# Mutating a minibinder against D-dopachrome decarboxylase

An arginine projects from a helix at this site on lamprey D-dopachrome decarboxylase, close to a loop carrying a serine, a lysine and a proline. The starting design, an 81-residue minibinder, met this surface with its first and third helices.

Target sequence: MPFIEIATNLKPETFTESLLKKFAAEAAVALSKPPERINIAVHAGQLLYQALSSAPCVHVKVSAIAVVGSAEQNREHSARLTDFLSTELGLPKDRILLTFHPLESWQVGKMGTVMTFL

Starting binder: SAAADFDRLSFLLDLAQELLQKGEPERFARVFERVLPQLERVEATGRPEAESYRRVARQTLREFVARHRGDASPAMLRFAQ

All structures and effects on binding here are presumably reasonable estimates from computation, not measurements. Each design was compared with the parent sequence, meaning the best one up to that point. Mutations always refer to the binder.

## Asp7→Asn

Asp7, in helix 1, formed salt bridges with the target's Arg37 and Lys110. Here the mutation lowered predicted binding, and it was dropped. Asn7 kept only a hydrogen bond to Arg37, suggesting that these two basic residues need a charged partner.

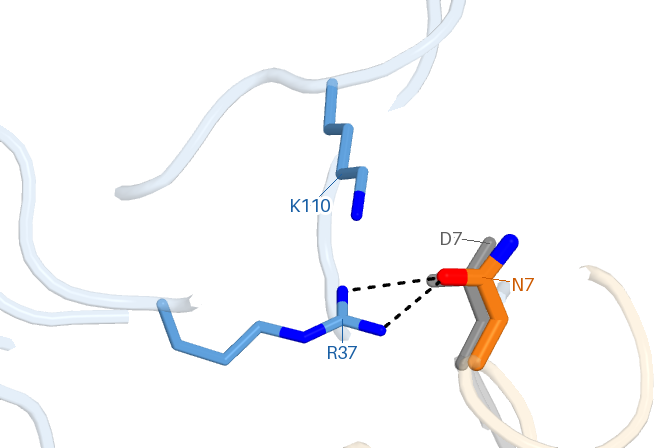
Asp7→Asn beside target Arg37 and Lys110, with the old side chain gray, the new one orange and target residues blue. Each close-up shows one of several predicted models, with close polar atoms joined by dashes; the discussion ignores those that don't recur across predictions.

## Phe6→Val

Phe6, in helix 1, only grazed target Glu36 and Arg37. The short version: much worse predicted binding, so Phe6 stayed. Val6 still brushed Arg37, but the binder's Tyr53 lost its hydrogen bond to Glu36. Such light contacts hardly explain the loss; the ring may have supported the binder's own packing.

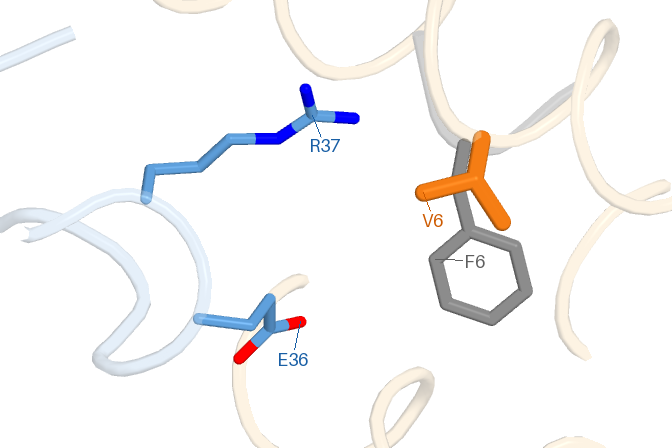
Phe6→Val near target Glu36 and Arg37.

## Gln59→Glu

Gln59, in helix 3, made only marginal contact with target Ser32. The mutation was predicted to favor binding and entered the parent sequence. Glu59 hydrogen-bonded to Ser32, plausibly because a carboxylate is a stronger acceptor than an amide.

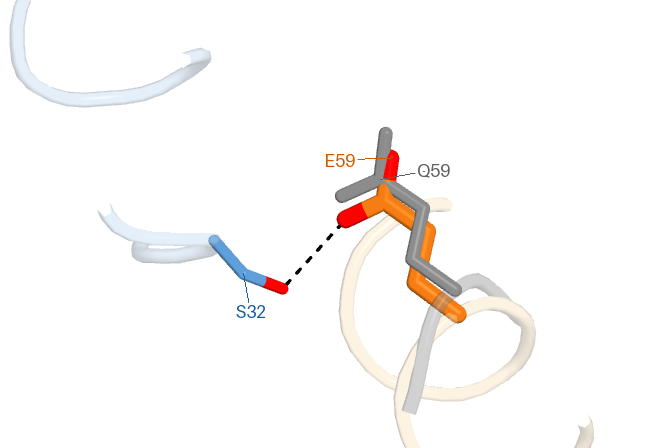
Gln59→Glu beside target Ser32.

## Tyr53→Phe

Tyr53, in helix 3, lay against target Pro34 and Glu36 and hydrogen-bonded to Glu36 and Arg37. My read on the mutation: a loss in predicted affinity, and it was not kept. Phe53 rested on Pro34 and Arg37 without either hydrogen bond. The binder's Ser52 picked up a bond to Glu36, while Glu59 lost its bond to Ser32. The hydroxyl apparently added something the ring alone could not supply.

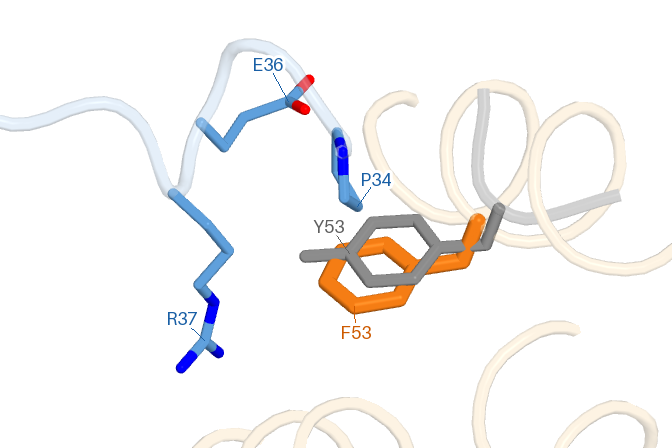
Tyr53→Phe among target Pro34, Glu36 and Arg37.

## Glu18→His + Gln21→Tyr + Val56→Ser

In helix 1, Glu18 hydrogen-bonded to target Ser105 near the like-charged Glu104, and Gln21 hydrogen-bonded to target Gln73. Val56, in helix 3, covered the target's Ser32–Pro34 loop. The predicted outcome was a large loss of affinity, and the set was discarded.

His18 and Tyr21 made only glancing contacts. Ser56 bonded to the Ser32 backbone but packed only against Pro34. Despite some new contacts elsewhere, the binder lost its links from Asp14 to Met1, Lys22 to Glu104 and Tyr53 to Glu36. Reduced loop coverage may have contributed, but no single mutation can be blamed.

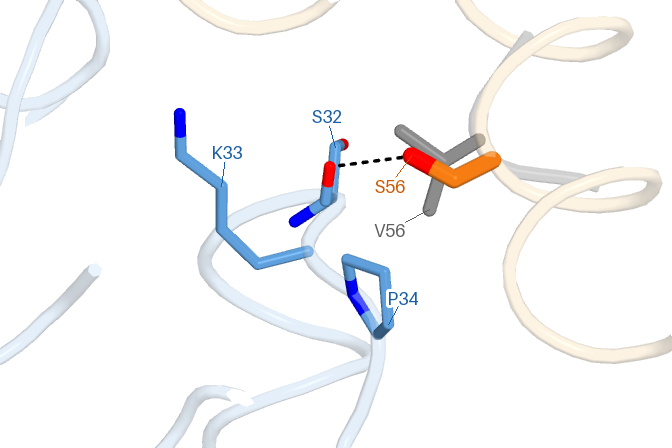
Val56→Ser against target Ser32, Lys33 and Pro34.

## Lys22→Leu + Val56→Ala + Glu59→Arg

Lys22, in helix 1, formed a salt bridge with target Glu104, while Val56 and Glu59 held the Ser32 loop. Here the combination sharply lowered predicted binding, leaving the parent sequence unchanged.

Leu22 had no lasting contact, and Ala56 no longer reached Ser32. Arg59 leaned on Ser32 and bonded to the backbone of target Ala28 and Lys33. These bonds apparently could not offset the lost salt bridge and packing, though the three effects were not separated.

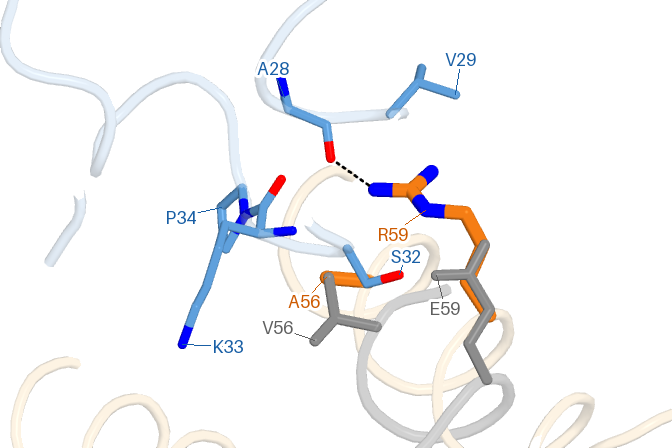
Val56→Ala and Glu59→Arg near target Ala28, Val29, Ser32, Lys33 and Pro34.

## Gln21→Ala

Gln21 hydrogen-bonded to target Gln73 in the parent sequence. In short, the mutation made no real difference to modelled binding, and it was not adopted at this step. Ala21 merely brushed target Ala66, so the glutamine's bond was probably worth little.

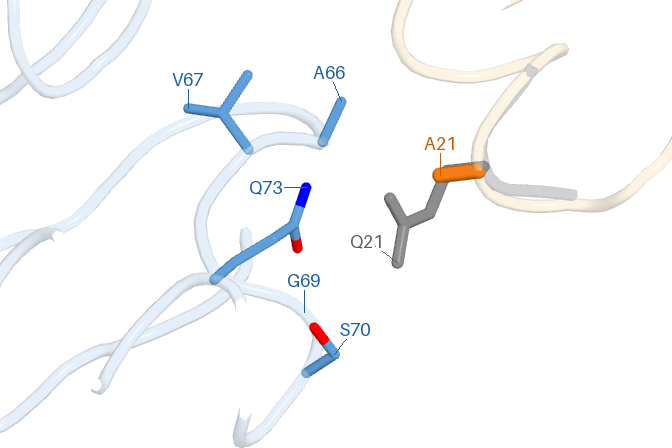
Gln21→Ala near target Ala66, Val67, Gly69 and Gln73.

## Gln21→His

This mutation replaced the same glutamine and its bond to target Gln73. It was predicted to disfavor binding and was set aside. His21 settled against target Gly69. Since alanine had been tolerated, an awkward fit of the ring seemed a likelier cause than the missing bond.

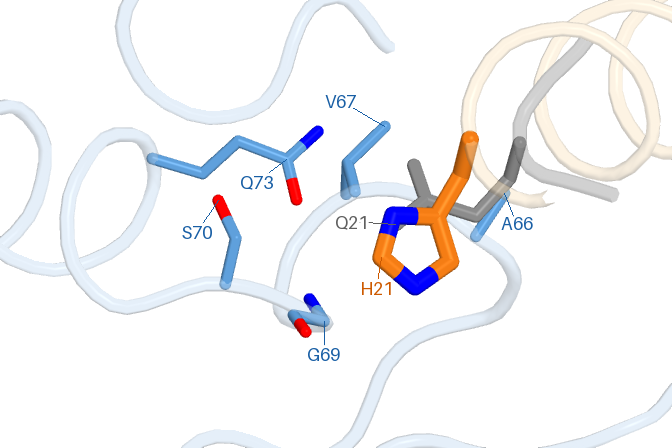
Gln21→His near target Ala66, Val67, Gly69 and Gln73.

## Glu59→Leu

Glu59 supplied a hydrogen bond to target Ser32. I read this mutation as a loss in computed affinity, and glutamate stayed. Leu59 found no stable partner. Like the earlier glutamine comparison, this suggested that the position earned its value through the bond to Ser32.

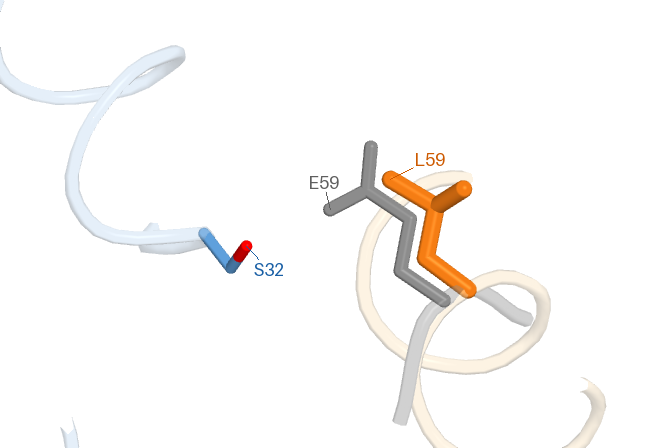
Glu59→Leu beside target Ser32.

## Phe11→Asn + Gln21→Ala + Arg58→Glu

Phe11, in helix 1, rested on target Met115 and Thr116, and Gln21 bonded to Gln73. Arg58, in helix 3, had no consistent target contact. The prediction was a gain of affinity, and all three mutations joined the parent sequence.

Asn11 lightly touched target Lys110, Met115 and Leu118, Ala21 packed against Ala66, and Glu58 remained out of contact. These contacts did not explain the gain. Gln21→Ala had been neutral alone, which pointed toward the other mutations or the combination.

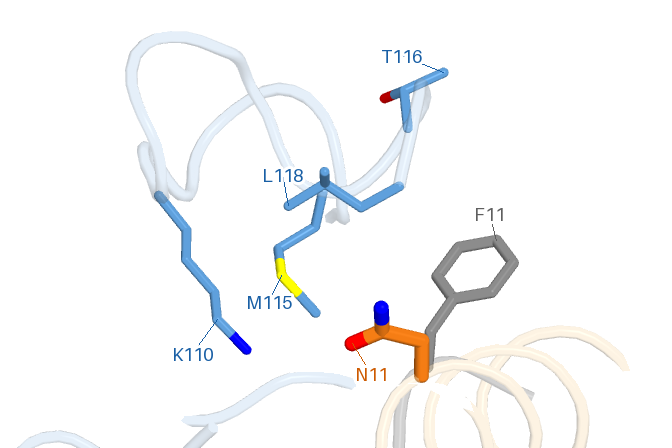
Phe11→Asn near target Lys110, Met115, Thr116 and Leu118.

## Ser10→Gly

Ser10, in helix 1, pressed against target Arg37. Here the mutation raised predicted binding and was carried forward. Gly10 scarcely touched the arginine, which gained a hydrogen bond from the binder's Asn11 and a salt bridge with Asp14 while losing its bond to Tyr53. Asn11 also packed against target Met115. Removing the side chain probably gave Arg37 room to reach these partners.

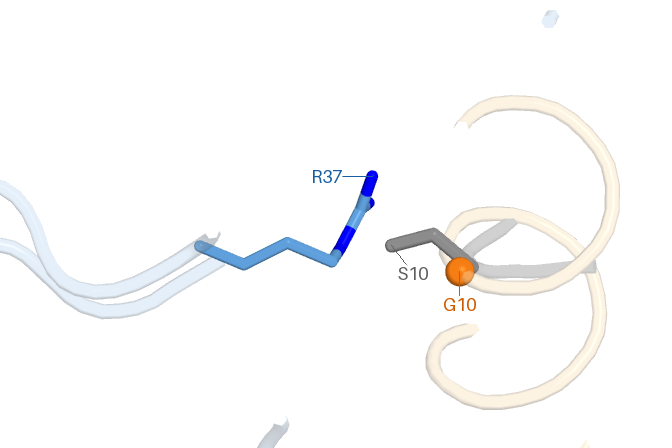
Ser10→Gly beside target Arg37.

## Gly10→Asp

Gly10 made only faint contact with target Arg37. The short version for aspartate: far weaker predicted binding, so glycine remained. Asp10 packed against Arg37 and formed a salt bridge with it, and Tyr53 regained its bond there. However, the binder's Asn11 and Asp14 both lost Arg37, and Asp14 also lost the target's Met1 backbone. The new salt bridge seemed to displace a better network.

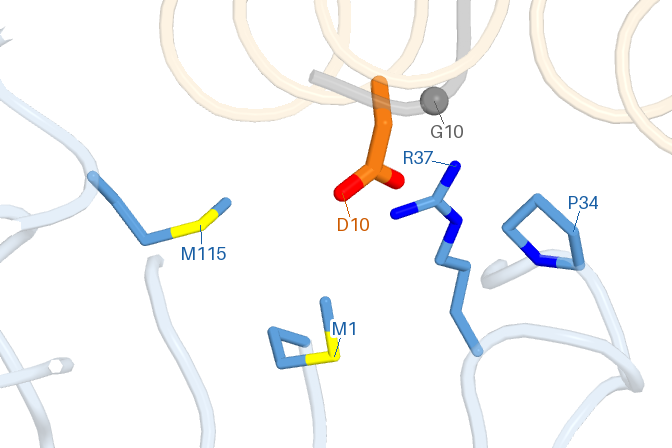
Gly10→Asp near target Met1, Pro34, Arg37 and Met115.

## Ser52→Asn

Ser52, in helix 3, sat against target Pro35. The mutation had a neutral influence on predicted binding and was not retained. Asn52 kept that packing and bonded to target Glu36, while Tyr53 lost its hold on Glu36. One contact appeared to have been traded for another.

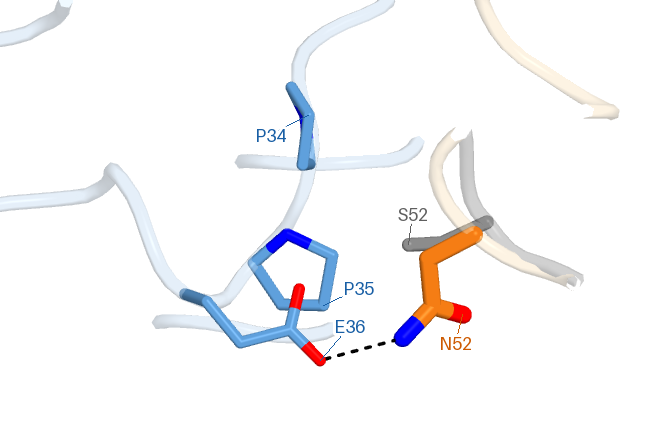
Ser52→Asn near target Pro34, Pro35 and Glu36.

## Glu18→Pro

Glu18 packed against target Ile65 and bonded to both the side chain and backbone of Ser105, close to Glu104. My reading was a drop in expected affinity, and Glu18 stayed. Pro18 contacted Ile65 and Ala66 but made neither bond, and the binder's Gln17 stopped packing against Lys33. The lost bonds, and perhaps proline's strain on helix 1, seemed to outweigh any relief of charge repulsion.

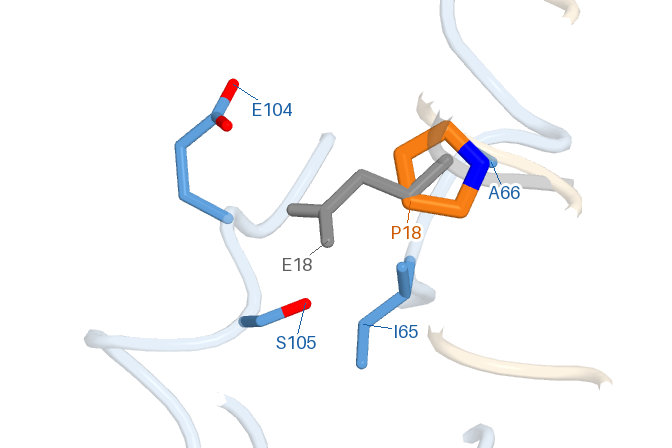
Glu18→Pro near target Ile65, Ala66, Glu104 and Ser105.

## Gln17→Glu

Gln17, in helix 1, hydrogen-bonded to the target's Ser32 backbone and to Lys33, against which it also packed. The predicted outcome was a steep loss of affinity, and the mutation was dropped. Glu17 kept only a salt bridge with Lys33, and the binder's Ser52 and Val56 lost packing on Pro35 and Ser32. Glutamine can donate a hydrogen bond to a backbone carbonyl and charged glutamate cannot, which probably mattered here.

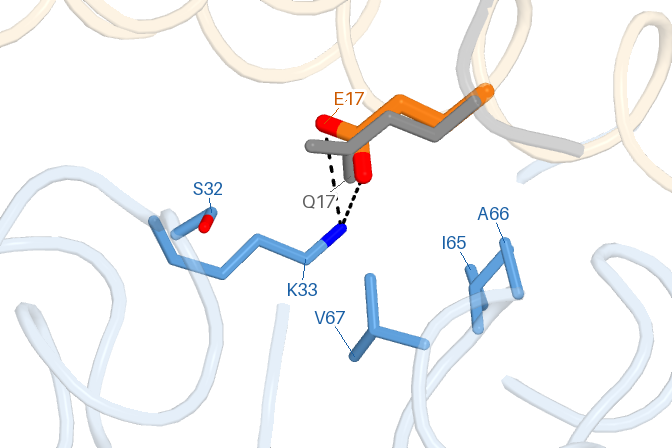
Gln17→Glu near target Ser32, Lys33, Ile65, Ala66 and Val67.

## Glu49→Asn + Ser52→Met + Tyr53→Met

In helix 3, Glu49 skimmed target Glu36 and Ser52 rested on Pro35. Tyr53 spanned Pro34, Glu36 and Arg37, with a hydrogen bond to Glu36. Here the mutations greatly lowered predicted binding and were discarded. Asn49 and Met52 kept similar contacts, but Met53 reached only Pro34. That made the lost tyrosine the likeliest cause, although this design did not isolate it.

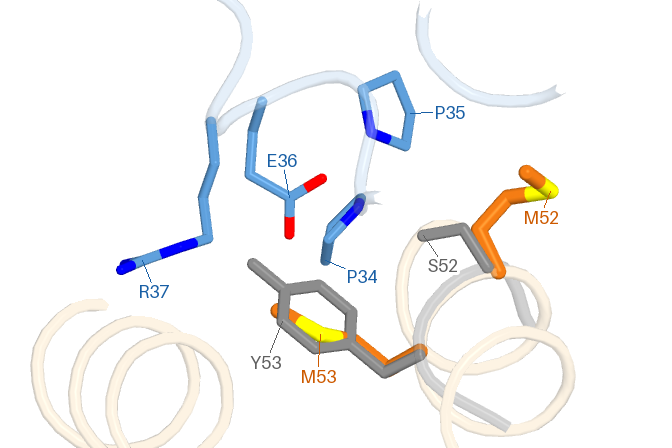
Tyr53→Met and Ser52→Met near target Pro34, Pro35, Glu36 and Arg37.

## The resulting binder

The best design carried Ser10→Gly + Phe11→Asn + Gln21→Ala + Arg58→Glu + Gln59→Glu. It was predicted to bind far better than the starting design, and its interface was modelled with confidence.

Final binder: SAAADFDRLGNLLDLAQELLAKGEPERFARVFERVLPQLERVEATGRPEAESYRRVAEETLREFVARHRGDASPAMLRFAQ

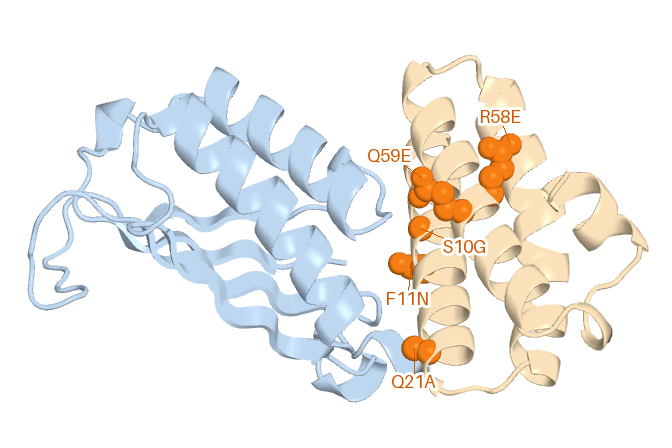
The final complex, with the target pale blue, the binder pale orange and side chains that differ from the start as orange spheres.

## What this target wants

The predictions favored polar and acidic partners around the target's Arg37, with space to accommodate it. Binder Asp7 and Asn11 each engaged Arg37 and Lys110, while Gly10 left room. Asp14, never mutated, linked Arg37, Lys33 and the Met1 backbone.

Along the target's Ser32–Glu36 stretch, they favored an amide at binder position 17, a carboxylate at 59 and tyrosine at 53 for both ring and hydroxyl. Val56 covered the loop and Lys22 paired with target Glu104, though both were changed only in combinations. Glu18 held target Ser105, and Phe6 appeared important despite its slight contact. Position 21 tolerated alanine, and position 52 accepted serine or asparagine.

The predictions argued against removing the charge at 7, shrinking Phe6 to valine, or placing a ring at 21, proline at 18 or leucine at 59. They also warned against adding acids merely because a basic residue is near: at positions 10 and 17, a new salt bridge came with broken hydrogen bonds and much weaker predicted binding.